The target is the molybdenum-pterin-binding protein MopA from Thermodesulfobacteriota, or possibly one domain of it.

Target sequence: MSNKKFDMSGKLFIHMEDGKPLDFESIDLLEQVGIHGSIARTAREIGISYPKVWHTIDYLNRLSEKPLVVKSAGGRGGGGGTTLTEEGRKFLKRYRSIQRTHMRFIRQMEDRFFMK

Starting minibinder: SNVIRIIFKFQNPPLIELLKNALSGDGDDESKKLLKDFLKDLVKFLVKVMKELRDDDDDDDDDDDEEYEKKAKKIVKELVEEFLDDDDDDDDD

Computed backbone of the complex, before any changes:
Amino acid sequence: MSNKKFDMSGKLFIHMEDGKPLDFESIDLLEQVGIHGSIARTAREIGISYPKVWHTIDYLNRLSEKPLVVKSAGGRGGGGGTTLTEEGRKFLKRYRSIQRTHMRFIRQMEDRFFMK
Amino acid sequence: SNVIRIIFKFQNPPLIELLKNALSGDGDDESKKLLKDFLKDLVKFLVKVMKELRDDDDDDDDDDDEEYEKKAKKIVKELVEEFLDDDDDDDDD
């Protein structure tokens, strides 16, 4: 619970060349798909529709010249899983670092402007 | 690889109002000092983001900090000018 009148909030938008912003909610979905190994399970666990998760992952995958995820066909059950590629892991690491830097910046601004 | 443009937008009207007041001369000395510190920290933040977005397999770029700093300062100047243009109608572009 904040004791301050104003919460500082700022949003970092990183625009791809096609003009669409890339937000951290999309990055969260990619990470969760990697953790669960399944788009369907991710949708169930997060409470978001299967098509929304699928389209978000498909969009991220098409933005990269190398796939961020691939279907894993060999697992158990033959329904296939979804696995982060090495490029997907690098992508997550990079954007999580940016996210941490952004949150640190916001916290610094809260200290300077609103901790009175 | 894709070209990424960084856009930082404030979604906090009280902060935007404070920055406008400090820039327009209505702010007191403490507000102007806070604004100066904010802009310096914003430049540092943008430099770090640009370095994180760069391909890290190119690891002989440690002297690029000055170029990133120049780019970050330019982005910050454009942001500040955008705030001032909301109050300045003399230049009806």
């Amino acid at each position: 619970m904040s004791n301050k009148k104003f919460d500082m909030s700022g949003k970092l938008f990183i625009h791809m060349e096609d003009g669409k912003p890339l937000d951290f909610e999309s990055i969260d979905l990619l990470e969760q798909v990697g953790i669960h190994g399944s788009i369907a399970r991710t949708a169930r666990e997060i409470g978001i529709s299967y098509p929304k998760v699928w389209h978000t992952i498909d969009y991220l995958n098409r933005l990269s010249e190398k796939p961020l995820v691939v279907k894993s066909a060999g697992g158990r059950g033959g329904g296939g899983g979804t696995t982060l590629t090495e490029e997907g892991r690098k992508f997550l690491k990079r954007y999580r670092s940016i996210q941490r830097t952004h949150m640190r910046f916001i916290r610094q601004m809260e200290d300077r402007f609103f901790m009175k | 690889s894709n070209v990424i443009r960084i856009i930082f937008k404030f979604q906090n009207p009280p902060l935007i109002e404070l920055l406008k007041n400090a820039l327009s001369g209505d702010g007191d000395d403490e507000s102007k000092k806070l604004l100066k510190d904010f802009l310096k920290d914003l430049v540092k933040f943008l430099v770090k983001v640009m370095k994180e977005l760069r391909d890290d397999d190119d690891d002989d770029d440690d002297d690029d900090d000055e170029e990133y700093e120049k780019k970050a300062k330019k982005i910050v100047k454009e942001l500040v000018e955008e705030f001032l243009d909301d109050d300045d109608d003399d230049d009806d572009d």

Every structure and binding effect here is a computer prediction, not a measurement.

The first mutant changes the binder's F to Y at position 8 and K to S at position 32. F8, on the first strand, lies against target K11, L12, H102 and F105, while K32, on the second helix, makes no lasting contact. Computed binding goes up, and this mutant becomes the baseline. Y8 keeps the ring's contacts, adds target G10 and hydrogen-bonds to H102. Since S32 also stays off the target, the new hydroxyl is the likelier cause, though it is not tested alone.

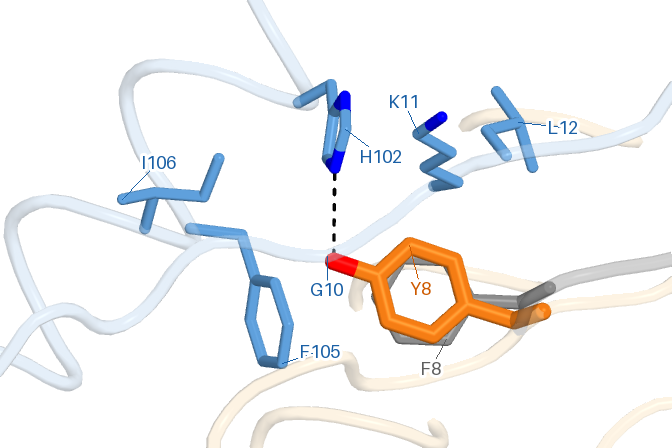
F to Y at position 8 near target L12, H102 and F105, with the old side chain gray, the new one orange and the target's residues blue. Here and below, any dashes link polar atoms that lie close in one sampled model; the discussion ignores those that don't recur across predictions.

Next come L to Y at position 18 and E to Q at position 52. L18, on the first helix, touches target F113; E52, on the second, hydrogen-bonds to R94, S97, I98 and T101. The mutant scores above the baseline, and both changes carry forward. Y18 reaches target F6 as well as F113, while Q52 keeps the bonds to S97 and T101 without a charge. The wider aromatic contact may help, but either change could be responsible.

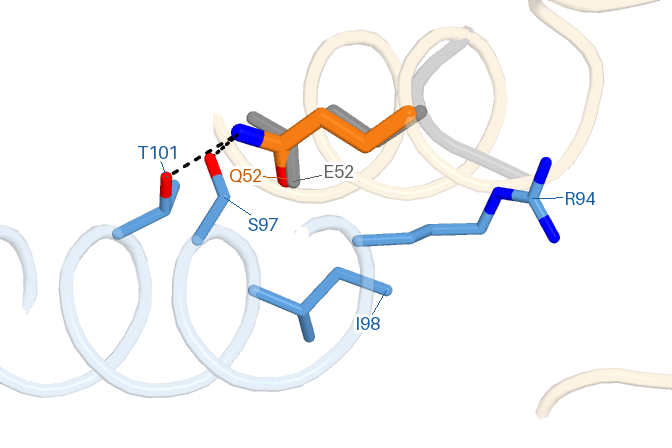
E to Q at position 52, with target R94, S97, I98 and T101.

Another mutant changes L to V at both positions 34 and 53, on the second helix. L34 rests against target R112 and F113, and L53 against I14, Y95 and I98. The pair is predicted to be harmless, and the baseline stays. V34 keeps only F113 and V53 just grazes the target, so these contacts appear to have some slack.

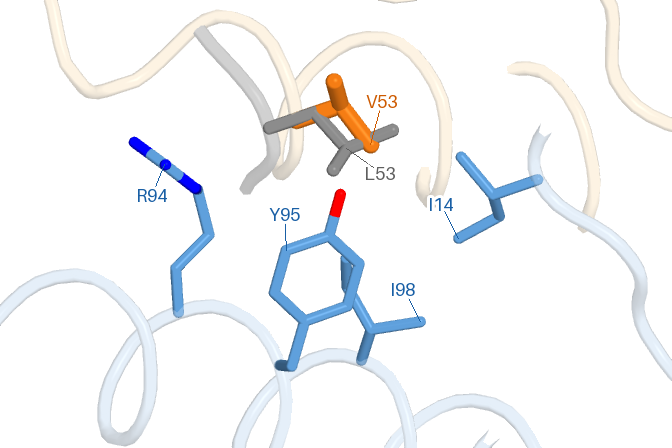
L to V at position 53, with target I14, R94, Y95 and I98.

On the same helix, F goes to L at positions 38 and 45. F38 touches target M8, M109 and F113, and F45 covers T101, H102 and F105. Computed binding holds level, and neither change is kept. L38 meets target F105 and M109, while L45 retains the ring's partners. A hydrophobic side chain seems sufficient at both sites.

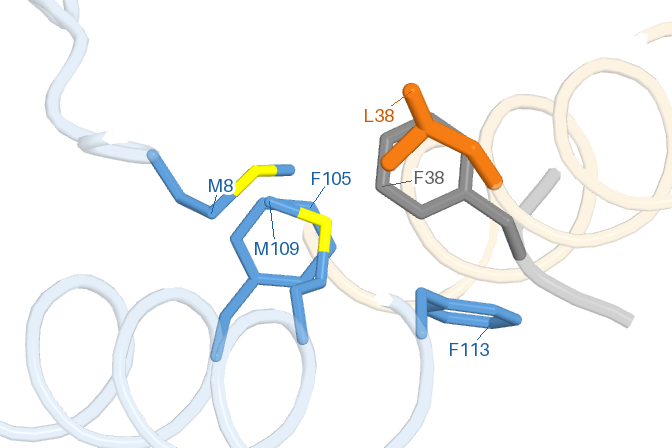
F to L at position 38, with target M8, F105, M109 and F113.

Now V becomes F at position 3, and Y becomes E at position 8. V3, just before the strand, touches target I14 and M16; Y8 sits among G10, K11, L12 and H102. This mutant scores below the baseline and is dropped. F3 only brushes the target, and E8 still hydrogen-bonds to H102 but loses the other contacts. That bond alone probably cannot replace a ring, though position 3 may share the blame.

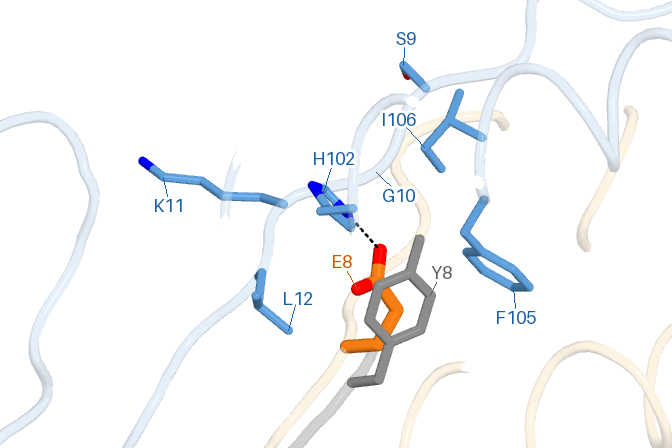
Y to E at position 8, with target K11, L12, H102 and F105.

The next changes are I to A at position 7 and F to V at position 38. I7 pairs its backbone with target F13 and touches F13 and H15, while F38 meets M8, M109 and F113. Computed binding goes up, making this the new baseline. A7 keeps its F13 contacts, V38 keeps M109 and F113, and binder F10 now reaches M109. Smaller side chains may let the surfaces settle together, but the contacts offer no clear explanation.

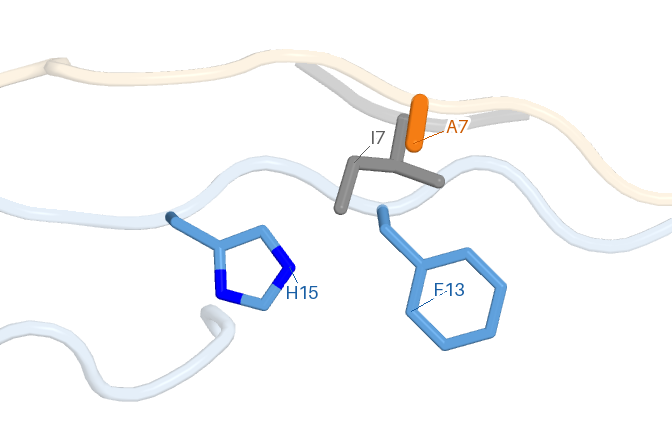
I to A at position 7, with target F13 and H15.

L to F at position 15 is paired with K to E at position 48. L15, on the first helix, touches target F6 and M8; K48, on the second, touches T101. The mutant scores level with the baseline and is set aside. F15 adds target F113, and E48 still meets T101, suggesting that the charge there matters little.

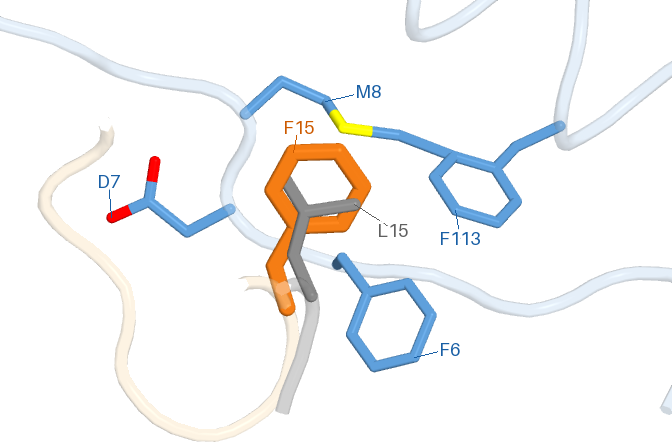
L to F at position 15, with target F6, M8 and F113.

Then I changes to P at position 4, and E to D at position 30. I4 pairs its backbone with target H15 and lies along H15, M16 and E17, whereas E30 is off the interface. Computed binding is essentially unchanged, so the baseline stands. Proline has no amide hydrogen to donate, and the pairing disappears, as does binder N2's with target E17. D30 remains out of contact. This end of the strand can apparently loosen at little cost.

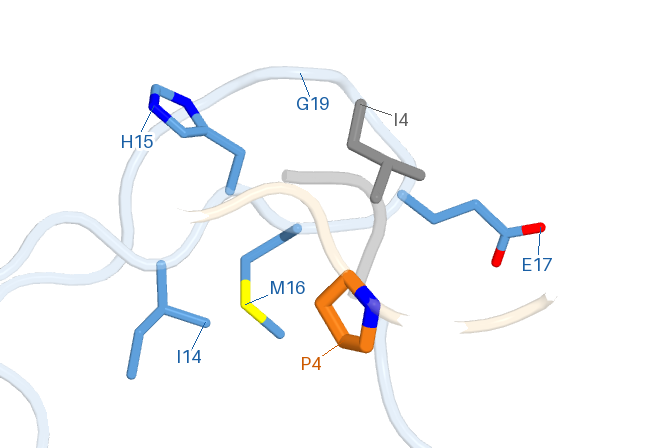
I to P at position 4, with target I14, H15, M16 and E17.

L to F at position 15 returns, alongside D to E at position 37. L15 contacts target F6 and M8, and D37, on the second helix, forms a salt bridge with R112. The changes are predicted to be harmless and are not adopted. F15 extends to target M109 and F113, and E37 preserves the bridge, so either acid seems to serve.

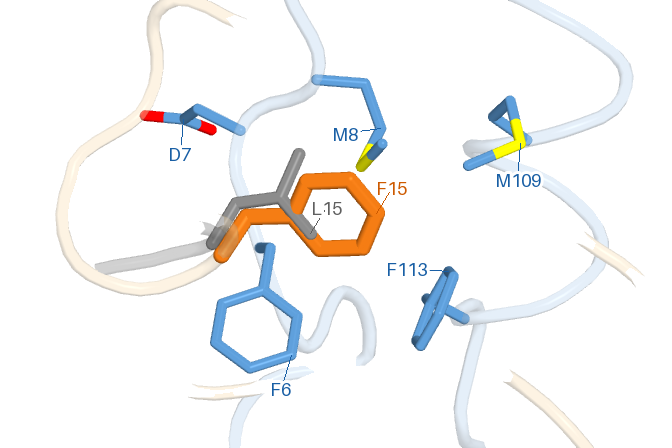
L to F at position 15, beside target F6, M8, M109 and F113.

Another mutant combines I to P at position 4 with L to F at position 15, replacing the residues that meet target H15 to E17 and F6 and M8, respectively. It scores about the same as the baseline, which remains. P4 again loses its pairing and F15 again spreads to target M109 and F113. Across different partners, the extra contacts of F15 have brought no predicted gain.

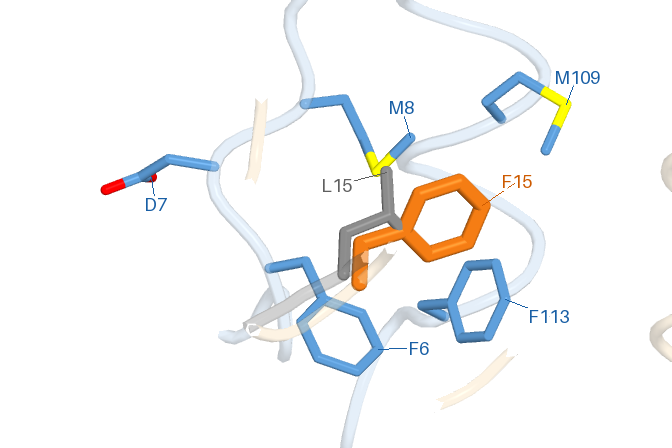
L to F at position 15, among target F6, D7, M8, M109 and F113.

Next are I to F at position 6 and L to F at position 42. I6, on the strand, only skims target L12 and F13, and L42, on the second helix, touches F105. Computed binding goes down sharply, and the mutant is discarded. The new rings touch target I14 and F105, respectively, while binder N2 and V3 lose contacts. The added bulk may crowd the space between the binder's strand and helix, though either ring could be at fault.

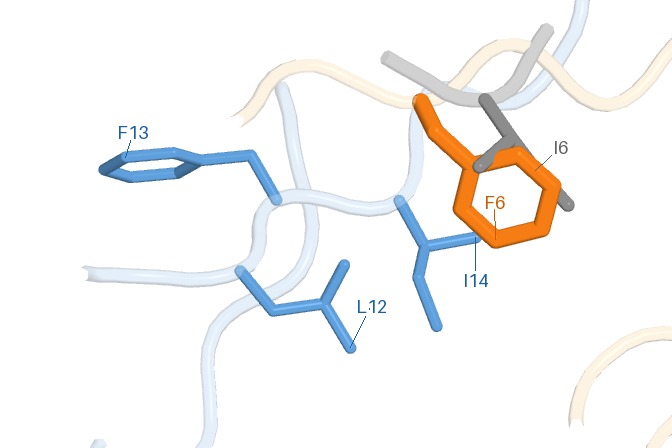
I to F at position 6, with target L12, F13 and I14.

I to V at position 6 comes with Q to K at position 52. I6 has only glancing contacts, while Q52 hydrogen-bonds to target R94, S97 and T101. The pair is predicted to be harmless, leaving the baseline in place. V6 sits much as I6 did, and K52 keeps the bond to S97 and contact with I98. The full polar network looks dispensable.

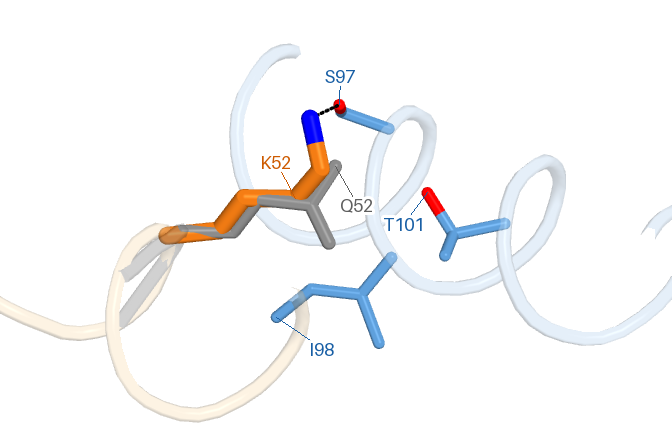
Q to K at position 52, with target S97, I98 and T101.

Now R changes to E at position 5, and F to M at position 45. R5 bonds to target H15 through both backbone and side chain; F45 touches L12, T101, H102 and F105. Computed binding stays about level, and neither is carried forward. E5 keeps the backbone pairing, which needs no particular charge, and M45 keeps all but L12. Like leucine, methionine seems to cover this patch adequately.

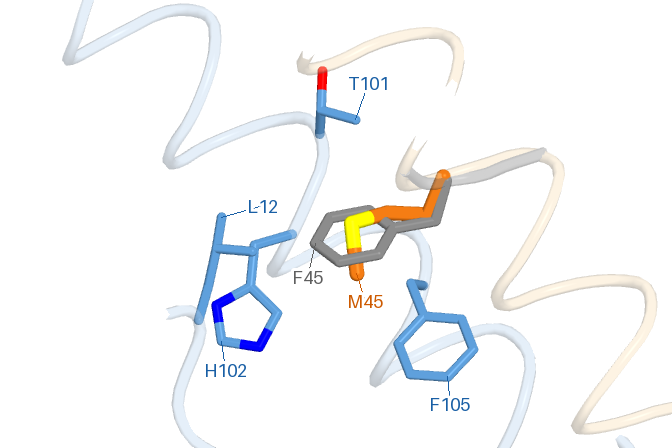
F to M at position 45, with target L12, T101, H102 and F105.

The following mutant has A to W at position 7 and Y to Q at position 8. A7 pairs with target F13, and Y8 nestles between the target's strand and H102 and F105. It scores far below the baseline and is rejected. W7 loses the pairing and touches target F105 instead, while Q8 has no stable contact. Adding one large ring while removing its neighbor probably disrupts the middle of the strand.

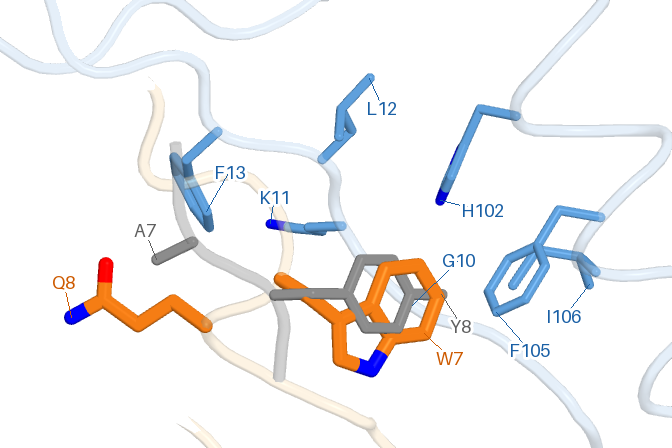
Y to Q at position 8 and A to W at position 7, with target L12, F13, H102 and F105.

On the second helix, L goes to A at position 46 and L to V at position 53. L46 only grazes target L12, whereas L53 touches I14, Y95 and I98. The combination is predicted to be harmful and is dropped. A46 loses touch with the target, and V53 makes only faint contact. V53 was tolerated in an earlier background, so suspicion falls on A46, which may leave a cavity, or on the two losses together.

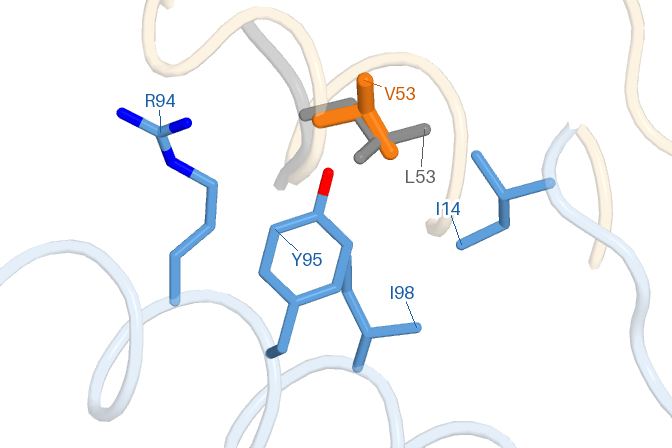
L to V at position 53, near target I14, Y95 and I98.

N to E at position 2 is tried with K to M at position 48. N2 hydrogen-bonds to the backbones of target E17 and L63, and K48 touches T101. The mutant scores on a par with the baseline, which is retained. E2 still pairs with target E17 despite their like charges, binder S1 takes over the bond to L63, and M48 still meets T101. Both positions appear forgiving.

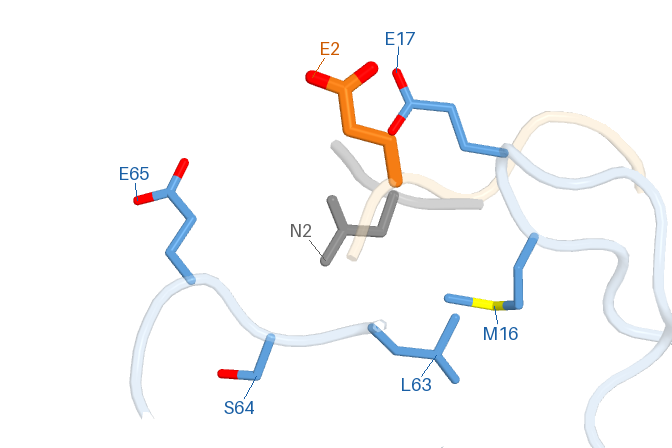
N to E at position 2, with target M16, E17 and L63.

I to V at position 6 appears again, with N to T at position 12. I6 skims the target's strand, and N12, in the loop after the binder's strand, touches target D7. Computed binding hardly moves, and the baseline holds. V6 stays in light contact, while T12 touches target M8 and bonds to the backbone of S9, apparently an even trade.

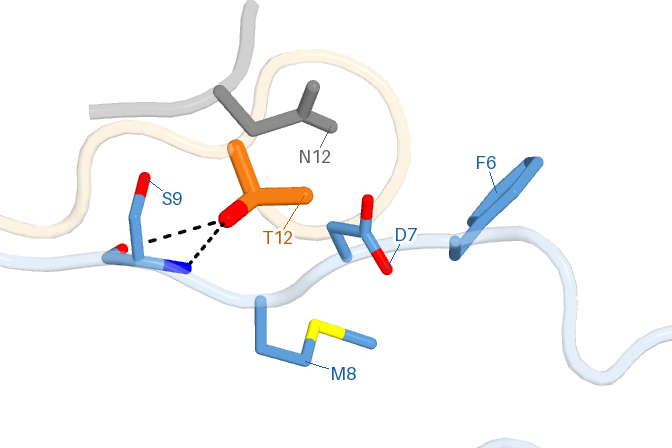
N to T at position 12, with target D7, M8 and S9.

Y to E at position 8 is then paired with D to N at position 37. Y8 contacts target G10 to L12, H102 and F105, and D37 forms the salt bridge with R112. Computed binding goes down steeply, and the changes are discarded. The binder shifts on the target, E8 loses contact, and neutral N37 touches R112 without a bridge. Losing the ring and the bridge together probably leaves the binder poorly anchored.

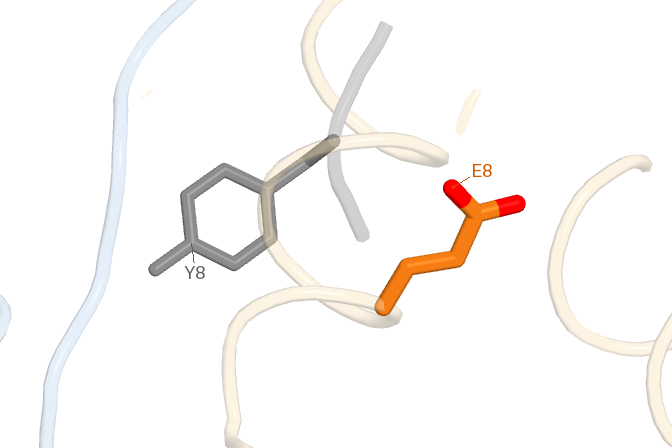
Y to E at position 8, with the old binder laid onto the new pose and no target residue close enough to draw.

The best design is the baseline set by the sixth mutant, with A7, Y8, Y18, S32, V38 and Q52. Its interface is confidently predicted, and it scores far above the start.

Final sequence: SNVIRIAYKFQNPPLIEYLKNALSGDGDDESSKLLKDVLKDLVKFLVKVMKQLRDDDDDDDDDDDEEYEKKAKKIVKELVEEFLDDDDDDDDD

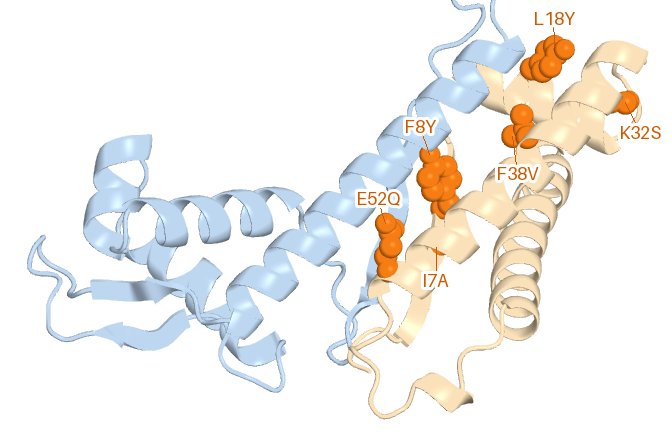
The whole final complex, with the target pale blue, the binder pale orange and side chains that differ from the start as orange spheres.

The predictions favor a binder strand that pairs with the target's S9 to E17 stretch, with more freedom at its N-terminal end than in its middle. Binder position 8 appears to need an aromatic ring against target L12, H102 and F105, preferably tyrosine; every mutant that removed the ring scored lower, though each carried a second change. Position 7 does well with alanine, and position 6 with isoleucine or valine.

On the binder's helices, the predictions favor tyrosine at 18 against target F6 and F113, and hydrophobic side chains at 15, 38, 42, 45 and 53, with no need for a ring at 15, 38 or 45. An acid at 37 complements target R112, and a polar residue at 52 suits S97. The combinations to avoid are rings at 6 and 42, tryptophan at 7 with glutamine at 8, shrinking both 46 and 53, and giving up the ring at 8 along with the charge at 37.